# Designing a minibinder for an acidic face of an SMI1-KNR4 protein

This site on the SMI1-KNR4 cell-wall protein from Gammaproteobacteria posed a problem of mixed chemistry. Aspartates and glutamates, which are costly to strip of water, lay beside tyrosine rings and glycine-containing loops, so a binder had to accommodate charge, nonpolar surface and exposed backbone together.

Target sequence: MSLLYTYKNPPASAEDITTAMQQCAIKPDAWITGFWAQCDGAMIEDLVQIYSTDAIAERQETYEIAAYFPDHLLIGDDSGGRFVLLERSGKQRFYLQDSGDPFIDDAAFFSSIDALIKAVVDEL

Starting minibinder, 85 residues: LYKVRIKFVRKKKDEPVDPEKVKRVYDYVEELRKKGINIEVEQGDNEIILYSDQEIDRRIREKLGRKMNVAGYPKSKSPNVIIIQ

Here is the predicted structure of the unmutated complex.
Amino acid sequence: MSLLYTYKNPPASAEDITTAMQQCAIKPDAWITGFWAQCDGAMIEDLVQIYSTDAIAERQETYEIAAYFPDHLLIGDDSGGRFVLLERSGKQRFYLQDSGDPFIDDAAFFSSIDALIKAVVDEL
Amino acid sequence: LYKVRIKFVRKKKDEPVDPEKVKRVYDYVEELRKKGINIEVEQGDNEIILYSDQEIDRRIREKLGRKMNVAGYPKSKSPNVIIIQ
């Protein structure tokens, strides 16, 4: 079953991607840079949003991600109090993290964003 | 004495907080005061800090979560932080 985009922004410019990378210390090969090249943020299944290049730095700051999850990048949320985190290591590991839980279970990751989003949808 | 930090998501770093979201927080603080809860308000940059004589974090989540997306840290390691998207 395909995931339905509630809204899907146009691709980000290379300048916007570079700016977001500099603001958030994102590696050029990180999954999110490829996502932004296709789509500058989206809402998927009316549940999971992936942040745009111009929002992502604000989200790191407001949610204090560096203080609690310094090895992860906040790339979105499930609209129900859980973070979508991307591991900064270069491995494609996504985490659906309760925003009230400061401890990541290293074994509880998704290897694709689609698998993470499907898990959110299947809980309904 | 209980402390709750309410932080607001902005569209991006250099934009102001949505005044309607701020107003909804202040309106609810007034509702709680009418119920006899002593609340002191500290207005900061893009956040509001509430000091109260009763624990109010659950009440805030329940009331404001219906009208605004709410996330935050309800526990243990740090002060209660409620984030209004």
């Amino acid at each position: 079953m395909s995931l339905l985009y509630t809204y899907k922004n146009p691709p980000a410019s290379a300048e916007d991607i570079t700016t977001a990378m500099q603001q958030c210390a994102i590696k050029p090969d990180a999954w999110i840079t490829g996502f932004w090249a296709q789509c500058d943020g989206a809402m998927i299944e009316d549940l999971v949003q992936i942040y745009s290049t111009d929002a992502i730095a604000e989200r790191q700051e407001t949610y204090e991600i560096a203080a609690y999850f310094p090895d992860h990048l906040l790339i979105g949320d499930d609209s129900g109090g859980r973070f979508v985190l991307l591991e900064r290591s270069g491995k494609q590991r996504f985490y659906l993290q309760d925003s009230g839980d400061p401890f990541i279970d290293d074994a509880a990751f998704f290897s694709s964003i689609d698998a993470l989003i499907k898990a959110v949808v299947d809980e309904l | 004495l209980y402390k709750v930090r309410i932080k607001f998501v902005r569209k991006k770093k250099d934009e102001p907080v949505d005044p309607e979201k701020v107003k909804r927080v202040y309106d609810y603080v007034e509702e709680l005061r009418k119920k006899g809860i002593n609340i002191e308000v500290e207005q900061g940059d893009n956040e509001i800090i509430l000091y109260s004589d009763q624990e109010i974090d659950r009440r805030i989540r329940e009331k404001l979560g219906r009208k605004m997306n709410v996330a935050g840290y309800p526990k243990s390691k740090s002060p209660n932080v409620i984030i209004i998207q």

All structures and outcomes here were computed, and none was confirmed by experiment.

In the starting model, binder K7, on the first strand, and the loop after it lay against target residues from D54 to E64. A later binder loop reached target Y68, S99, G100 and P102, while the binder's C-terminal end met target T62 and Y63. Each mutant was made from the running best and compared with it, and all mutations were in the binder.

## 1. R10D

Next to the starting design, the R10D mutant was predicted to bind far worse. In the binder's loop, R10 had formed salt bridges with target E58 and E61, while its backbone hydrogen-bonded to target E58 and R59. The mutant could not be placed reliably, plausibly because aspartate removed those bridges and brought a negative charge toward the glutamates.

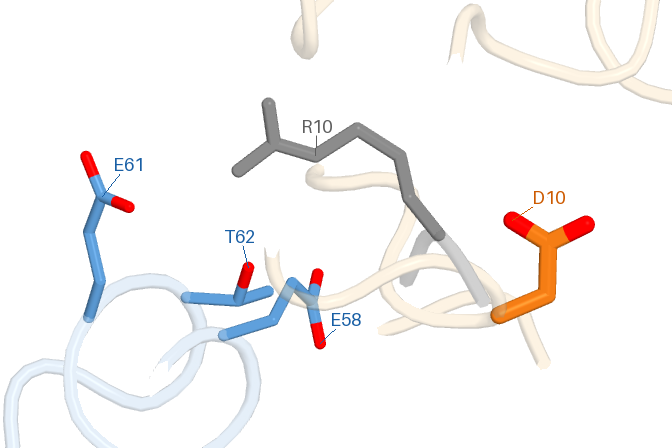
R10D laid onto the earlier design's pose, with the old side chain gray, the new one orange, and target E58, E61 and T62 blue. In every panel, a dashed line is a polar contact in that particular model; the description keeps to bonds found in a majority of the models.

## 2. K12R+N69Y+A71L

The binder carrying K12R+N69Y+A71L outperformed the starting design in predicted binding. Loop residue K12 had rested against target D54, and arginine kept that contact while adding a salt bridge. On the binder's fourth strand, N69 and A71 had only grazed the target, and their larger replacements just brushed target S99 in this model. The salt bridge offered one explanation, but no mutation was tested alone. All three were carried forward.

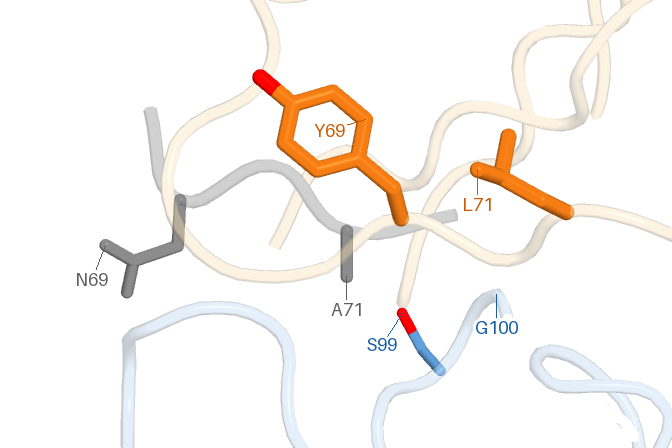
N69Y and A71L near target S99 and G100, with the old binder laid onto the new pose.

## 3. K11T

With K11T, modelled binding was about as tight as that of the running best. Lysine and threonine at this loop position both made only glancing contact with target D54, A55 and R59, suggesting that the lysine's charge contributed little. The mutation was not kept.

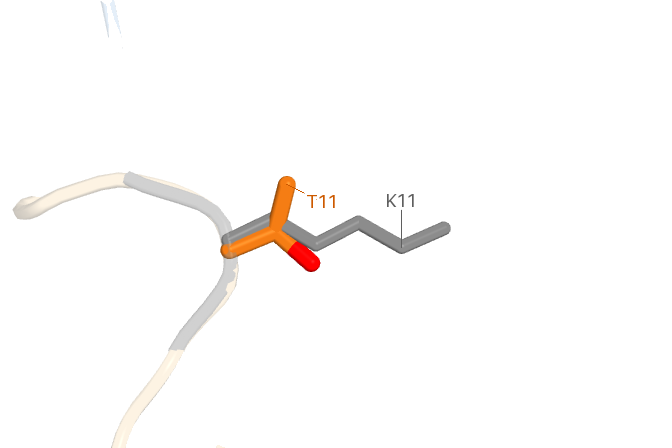
K11T, with no target residue close enough to be drawn.

## 4. R10Y

The predicted outcome for R10Y, relative to the running best, was a large loss. Tyrosine could not reproduce the arginine's salt bridges to target E58 and E61, and no dependable binding arrangement emerged. Since this replacement was neutral, charge repulsion alone seemed insufficient to explain the position's sensitivity.

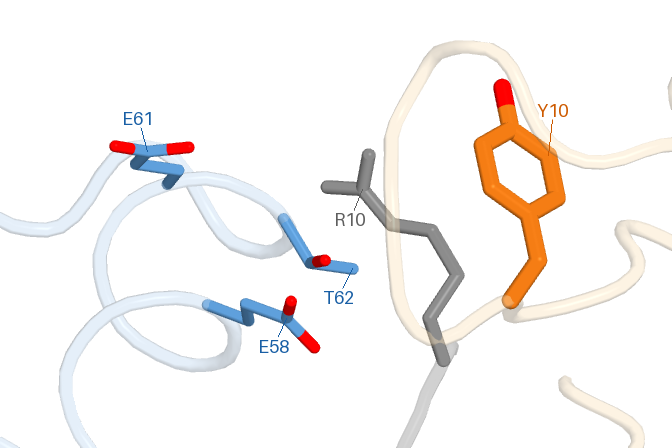
R10Y beside target E58, E61 and T62.

## 5. R10Y+L71V

Computationally, R10Y+L71V bound far less favorably than the running best. The arginine's salt bridges were again unavailable, and strand residue L71, which had only skimmed target S99, was shortened. The mutant's placement was uncertain. R10Y had already caused a large loss alone, so little could be learned about the valine.

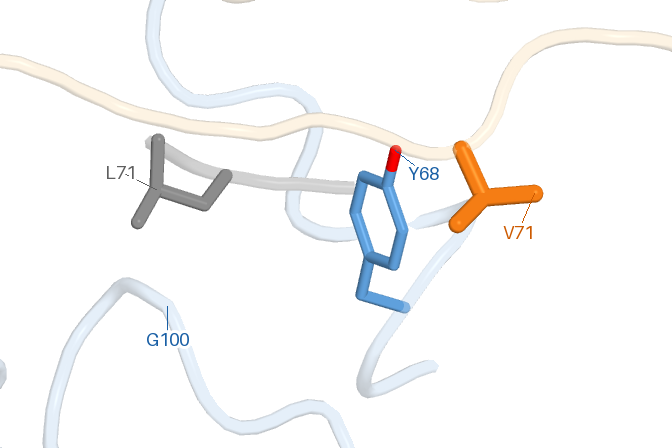
L71V laid onto the earlier design's pose, near target Y68 and G100.

## 6. K35Q+I83V

With K35Q+I83V, predicted affinity rose above that of the running best. Position 35, in the binder's first helix, made no persistent target contact with either side chain. On the fifth strand, I83 had lain against target T62 and Y63, whereas the smaller valine met only Y63. Nearby, binder Q85 gained a hydrogen bond to target Q49. Trimming the side chain may have let the C-terminus settle differently, although the effects of the two mutations were not separated. Both were carried forward.

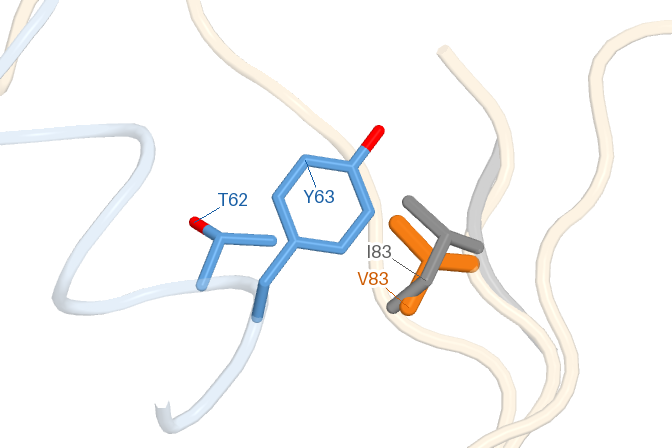
I83V beside target T62 and Y63.

## 7. R10M

Against the new running best, R10M was predicted to bind far worse. Methionine preserved the backbone hydrogen bonds to target E58 and R59 and the packing against E58, but lost the salt bridges to E58 and E61. Elsewhere, binder K13 lost a contact with target E61, and binder G72 a backbone hydrogen bond to target Y68. Together with the aspartate and tyrosine results, this suggested that a long side chain was not enough without arginine's charged tip.

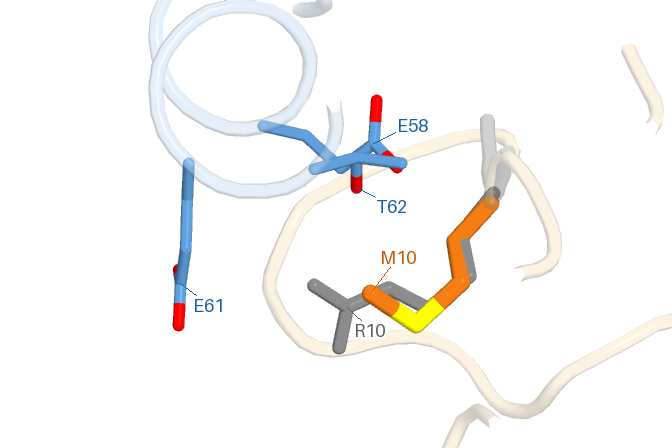
R10M beside target E58, E61 and T62.

## 8. Y69R+G72S

The binder carrying Y69R+G72S fell far short of the running best in predicted binding. By this stage, the model of the running best had binder Y69 nestled among target Y63, D77, G81, R82, F83 and S99, with a hydrogen bond to D77. Arginine retained only the contacts with target Y63 and F83, and formed no salt bridge with D77.

In the adjoining binder loop, G72S exchanged a backbone hydrogen bond to target Y68 for packing against target G100 and a hydrogen bond to its backbone. Binder Y73 and P74 gained contacts with target E64 and Y68, respectively. Losing the fitted aromatic ring probably outweighed these additions, though the serine may also have hurt.

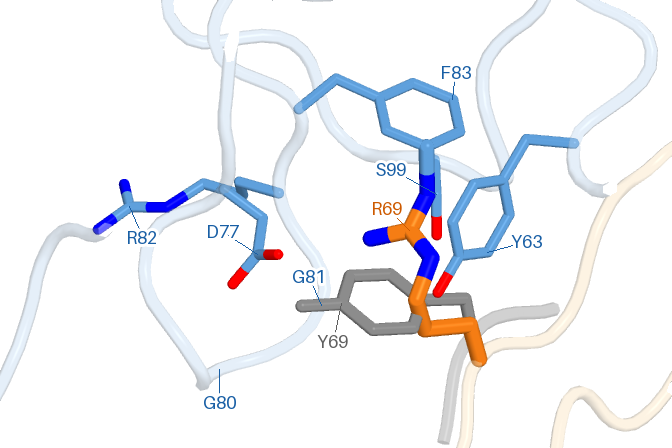
Y69R among target Y63, D77, G81, R82, F83 and S99.

## 9. K11I+M68L+V70T

With K11I+M68L+V70T, modelled binding was much looser than for the running best, and no credible complex was found. Binder K11 had been peripheral, and M68, on the fourth strand, had scarcely reached target G81. Binder V70, however, had used its backbone to hydrogen-bond with target S99 and G100. Threonine has the same backbone groups, so any harm from it was presumably indirect, perhaps through altered strand packing. The contacts did not identify the cause.

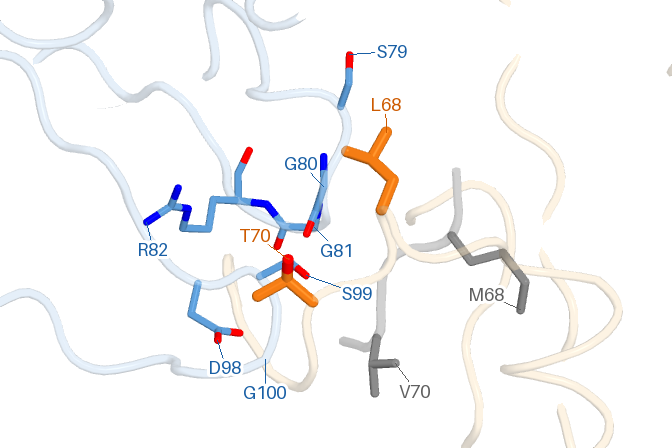
V70T and M68L laid onto the earlier design's pose, near target S79 to R82 and D98 to G100.

## 10. F8R

For F8R, the computed result was a large loss relative to the running best. F8, on the binder's first strand, had made only marginal contact with target E58 and T62, yet the mutant had no trustworthy placement. Interface contacts did not explain this. The phenylalanine may have supported the binder's own fold just ahead of the R10 loop.

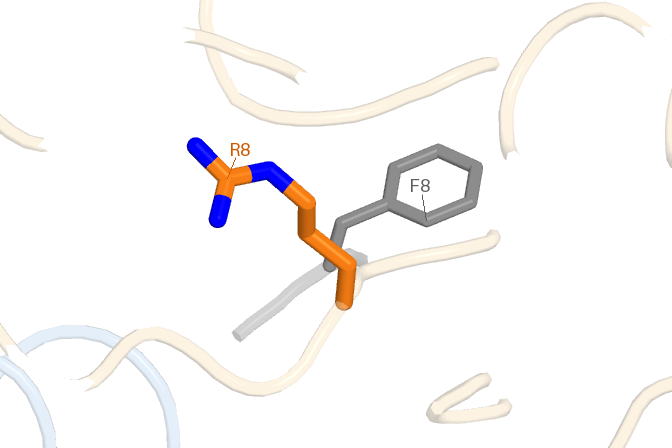
F8R laid onto the earlier design's pose, with no target residue close enough to be drawn.

## 11. K7L+L71T

In the calculations, K7L+L71T bound much less favorably than the running best. Binder K7 had formed a salt bridge with target E64 and lain along target T62, hydrogen-bonding to its backbone. Binder L71 by now rested against target Y63. Leucine at position 7 lacked the amine for those polar bonds, and threonine at 71 offered less nonpolar surface. Either could have contributed, and the mutant's binding mode remained unresolved.

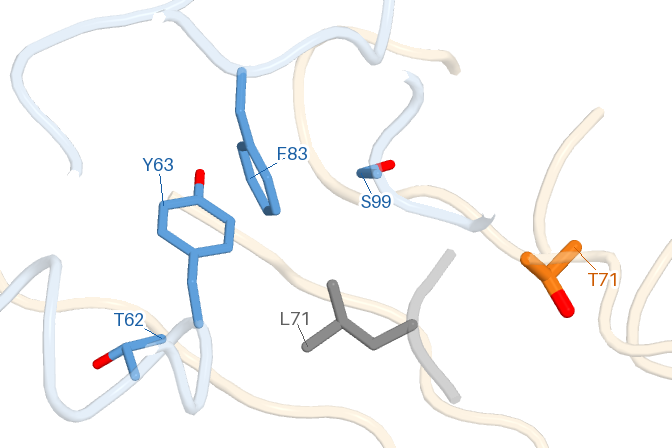
L71T laid onto the earlier design's pose, near target T62, Y63, F83 and S99.

## 12. K11R+Q85R

With K11R+Q85R, expected affinity dropped far below that of the running best. The binder's terminal Q85 had hydrogen-bonded to target Q49, Y63 and D77, while K11 had hardly engaged the target. Glutamine can both donate and accept hydrogen bonds, whereas the longer arginine side chain only donates. That made Q85R the likelier cause, but it was not isolated, and the mutant gave no reliable geometry to inspect.

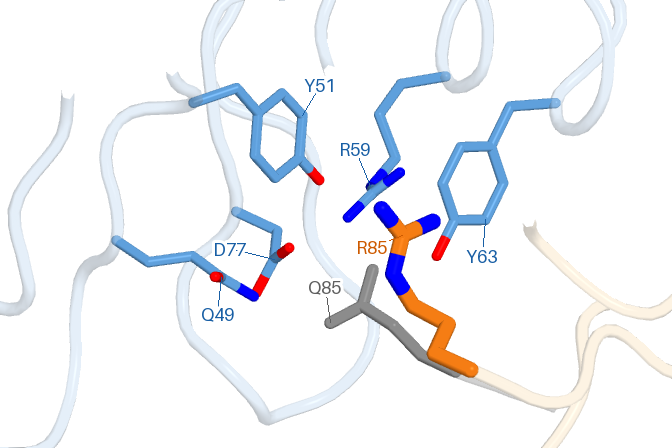
Q85R laid onto the earlier design's pose, among target Q49, Y51, R59, Y63 and D77.

## 13. L71T+Q85N

Compared with the running best, L71T+Q85N was predicted to bind worse. Threonine gave up the leucine's packing against target Y63 and only brushed target Y68, S99, G100 and P102. Asparagine, a methylene shorter than glutamine, lost the hydrogen bonds to target Q49, Y63 and D77, probably for lack of reach. Binder K7 gained a hydrogen bond to the backbone of target E61, and binder V83 a contact with target T62, without making up the difference.

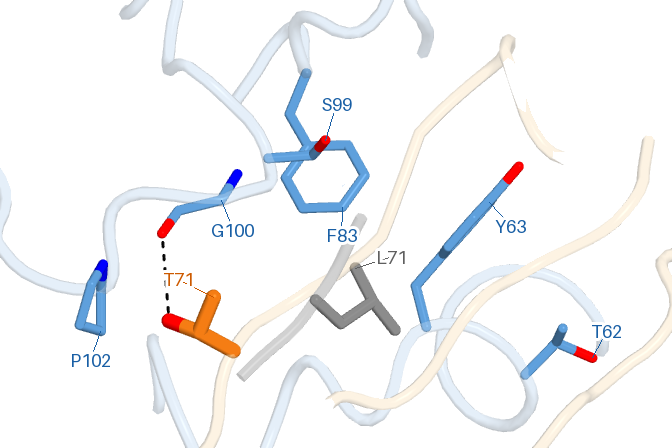
L71T near target T62, Y63, F83, S99, G100 and P102.

## 14. K11P

The binder carrying K11P surpassed the running best in predicted binding. Proline made the same faint contacts with target D54, A55 and R59 as lysine had, and binder G72 lost its backbone hydrogen bond to target Y68, so contacts did not account for the gain. Unlike the threonine tried earlier, proline locks a backbone angle, which may have steadied the loop between binder R10 and R12. K11P was carried forward.

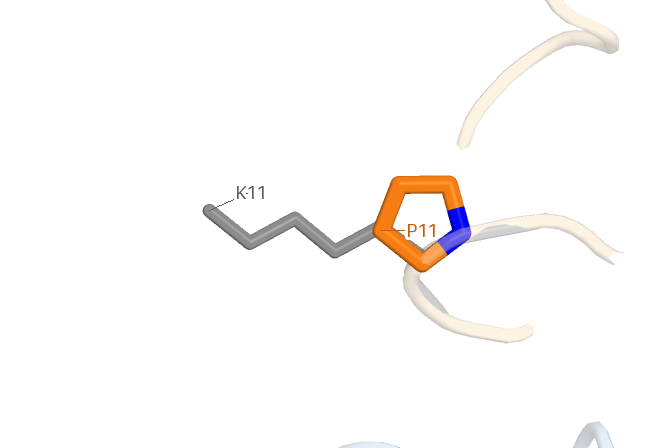
K11P, with no target residue close enough to be drawn.

## 15. K7L+L71E

With K7L+L71E, the modelled binder held the target far more loosely than the running best did, and its position was poorly defined. K7L again removed the amine that had bonded to target T62 and E64. Binder L71 had lain against target Y63 and E64, so glutamate there risked repulsion as well as lost packing. Both mutants containing K7L suffered large losses, but both also changed position 71.

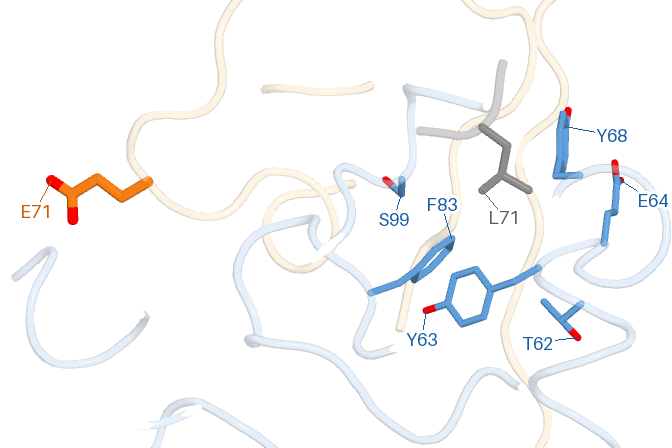
L71E laid onto the earlier design's pose, near target T62, Y63, E64, Y68, F83 and S99.

## 16. P79S

The predicted outcome for P79S, set against the running best, was a wash. Neither proline nor serine at this binder loop position made lasting contact with the target, consistent with a tolerant site outside the interface. The mutation was not retained.

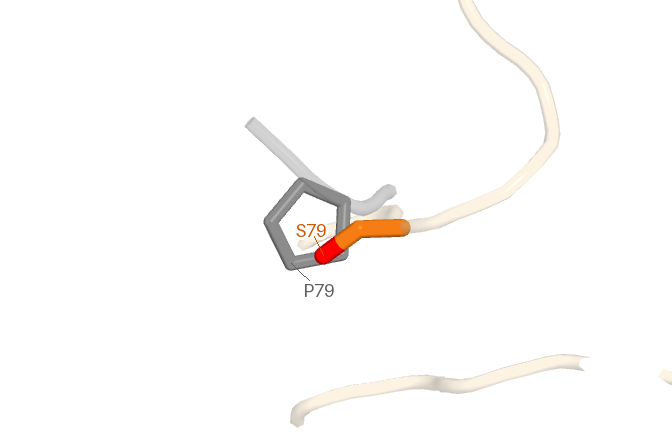
P79S, with no target residue close enough to be drawn.

## 17. P74A+S78A

Computationally, P74A+S78A bound comparably to the running best. In the binder's loop, P74 had leaned on target P102, while alanine instead formed a main-chain hydrogen bond with target G100, possibly an even trade. Binder position 78 had no consistent contact before or after. Neither mutation was kept.

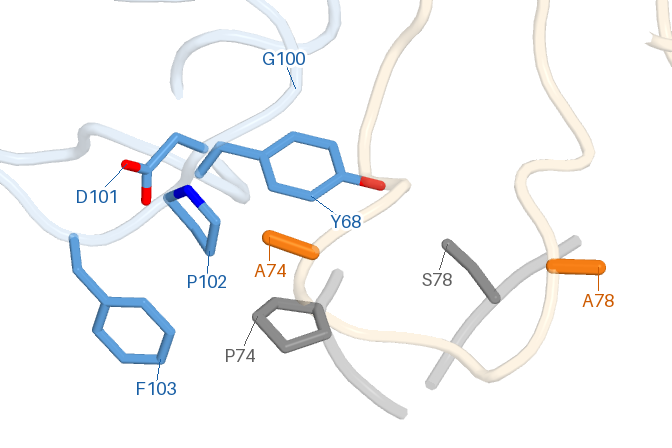
P74A and S78A, with target Y68 and G100 to F103.

## 18. F8Q+Y69N+G72Q

With F8Q+Y69N+G72Q, predicted affinity fell far below that of the running best, and no convincing complex emerged. Asparagine was probably too small to replace binder Y69, which had fitted against target Y63, G81, F83 and S99 and hydrogen-bonded to D77. Binder F8 and G72 had touched the target only lightly, but might have supported the fold and the loop's shape. The loss could not be assigned to any one mutation.

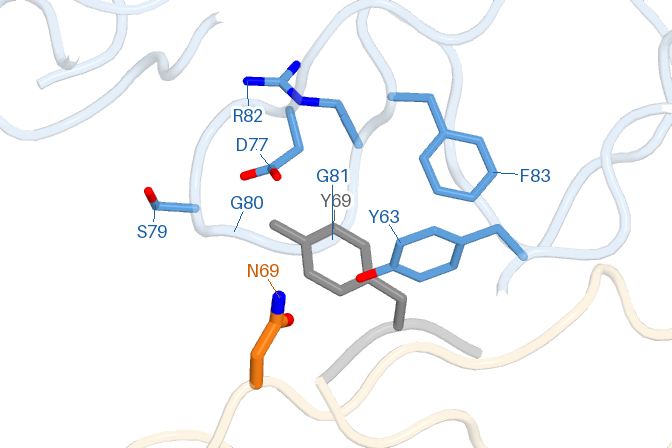
Y69N laid onto the earlier design's pose, among target Y63, D77 and S79 to F83.

## The final design

The best design overall was mutant 14, which differed from the start by K11P+K12R+K35Q+N69Y+A71L+I83V. Its predicted binding was far better than the starting design's, and its interface was modelled with confidence.

Final sequence: LYKVRIKFVRPRKDEPVDPEKVKRVYDYVEELRKQGINIEVEQGDNEIILYSDQEIDRRIREKLGRKMYVLGYPKSKSPNVIVIQ

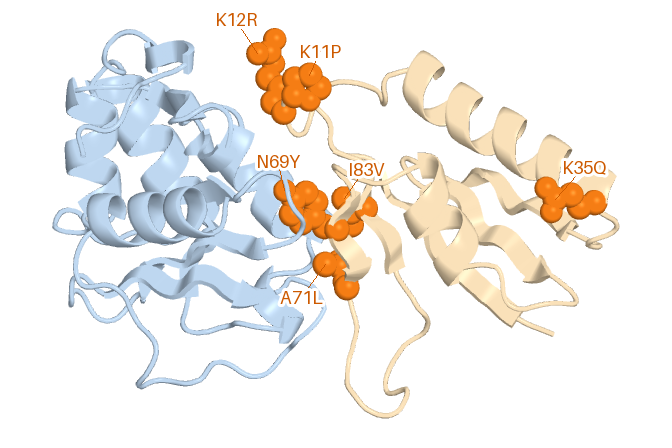
The whole final complex, with the target pale blue, the binder pale orange and the side chains that differ from the start as orange spheres.

## What this target wants from a binder

Along the target's acidic stretch, the predictions favored long, positively charged side chains placed to pair with particular carboxylates. The clearest case was binder R10 against target E58 and E61, where acidic, aromatic and nonpolar replacements each caused large losses. Binder R12 paired with target D54, and binder R5 and K7 with target E64. Between R10 and R12, the binder did best with proline, possibly for its rigidity.

Around target Y63, the favored design combined nonpolar packing with hydrogen bonds. It had tyrosine at binder position 69 reaching target D77, leucine at 71, valine at 83, and a terminal glutamine bonding to target Q49, Y51, Y63 and D77. The backbone of binder V70 engaged target S99 and G100. These preferences came from combined mutations and were therefore less certain individually.

The predictions argued against replacing binder R10 or F8 and, more tentatively, against removing the charge of K7 or shortening Y69, L71 or Q85. They also discouraged adding positive charge simply because the target was acidic, since mutants with arginine at binder positions 8, 69 or 85 all fared far worse. Binder loop positions 74, 78 and 79 tolerated the small side chains tried and appeared to leave room for variation.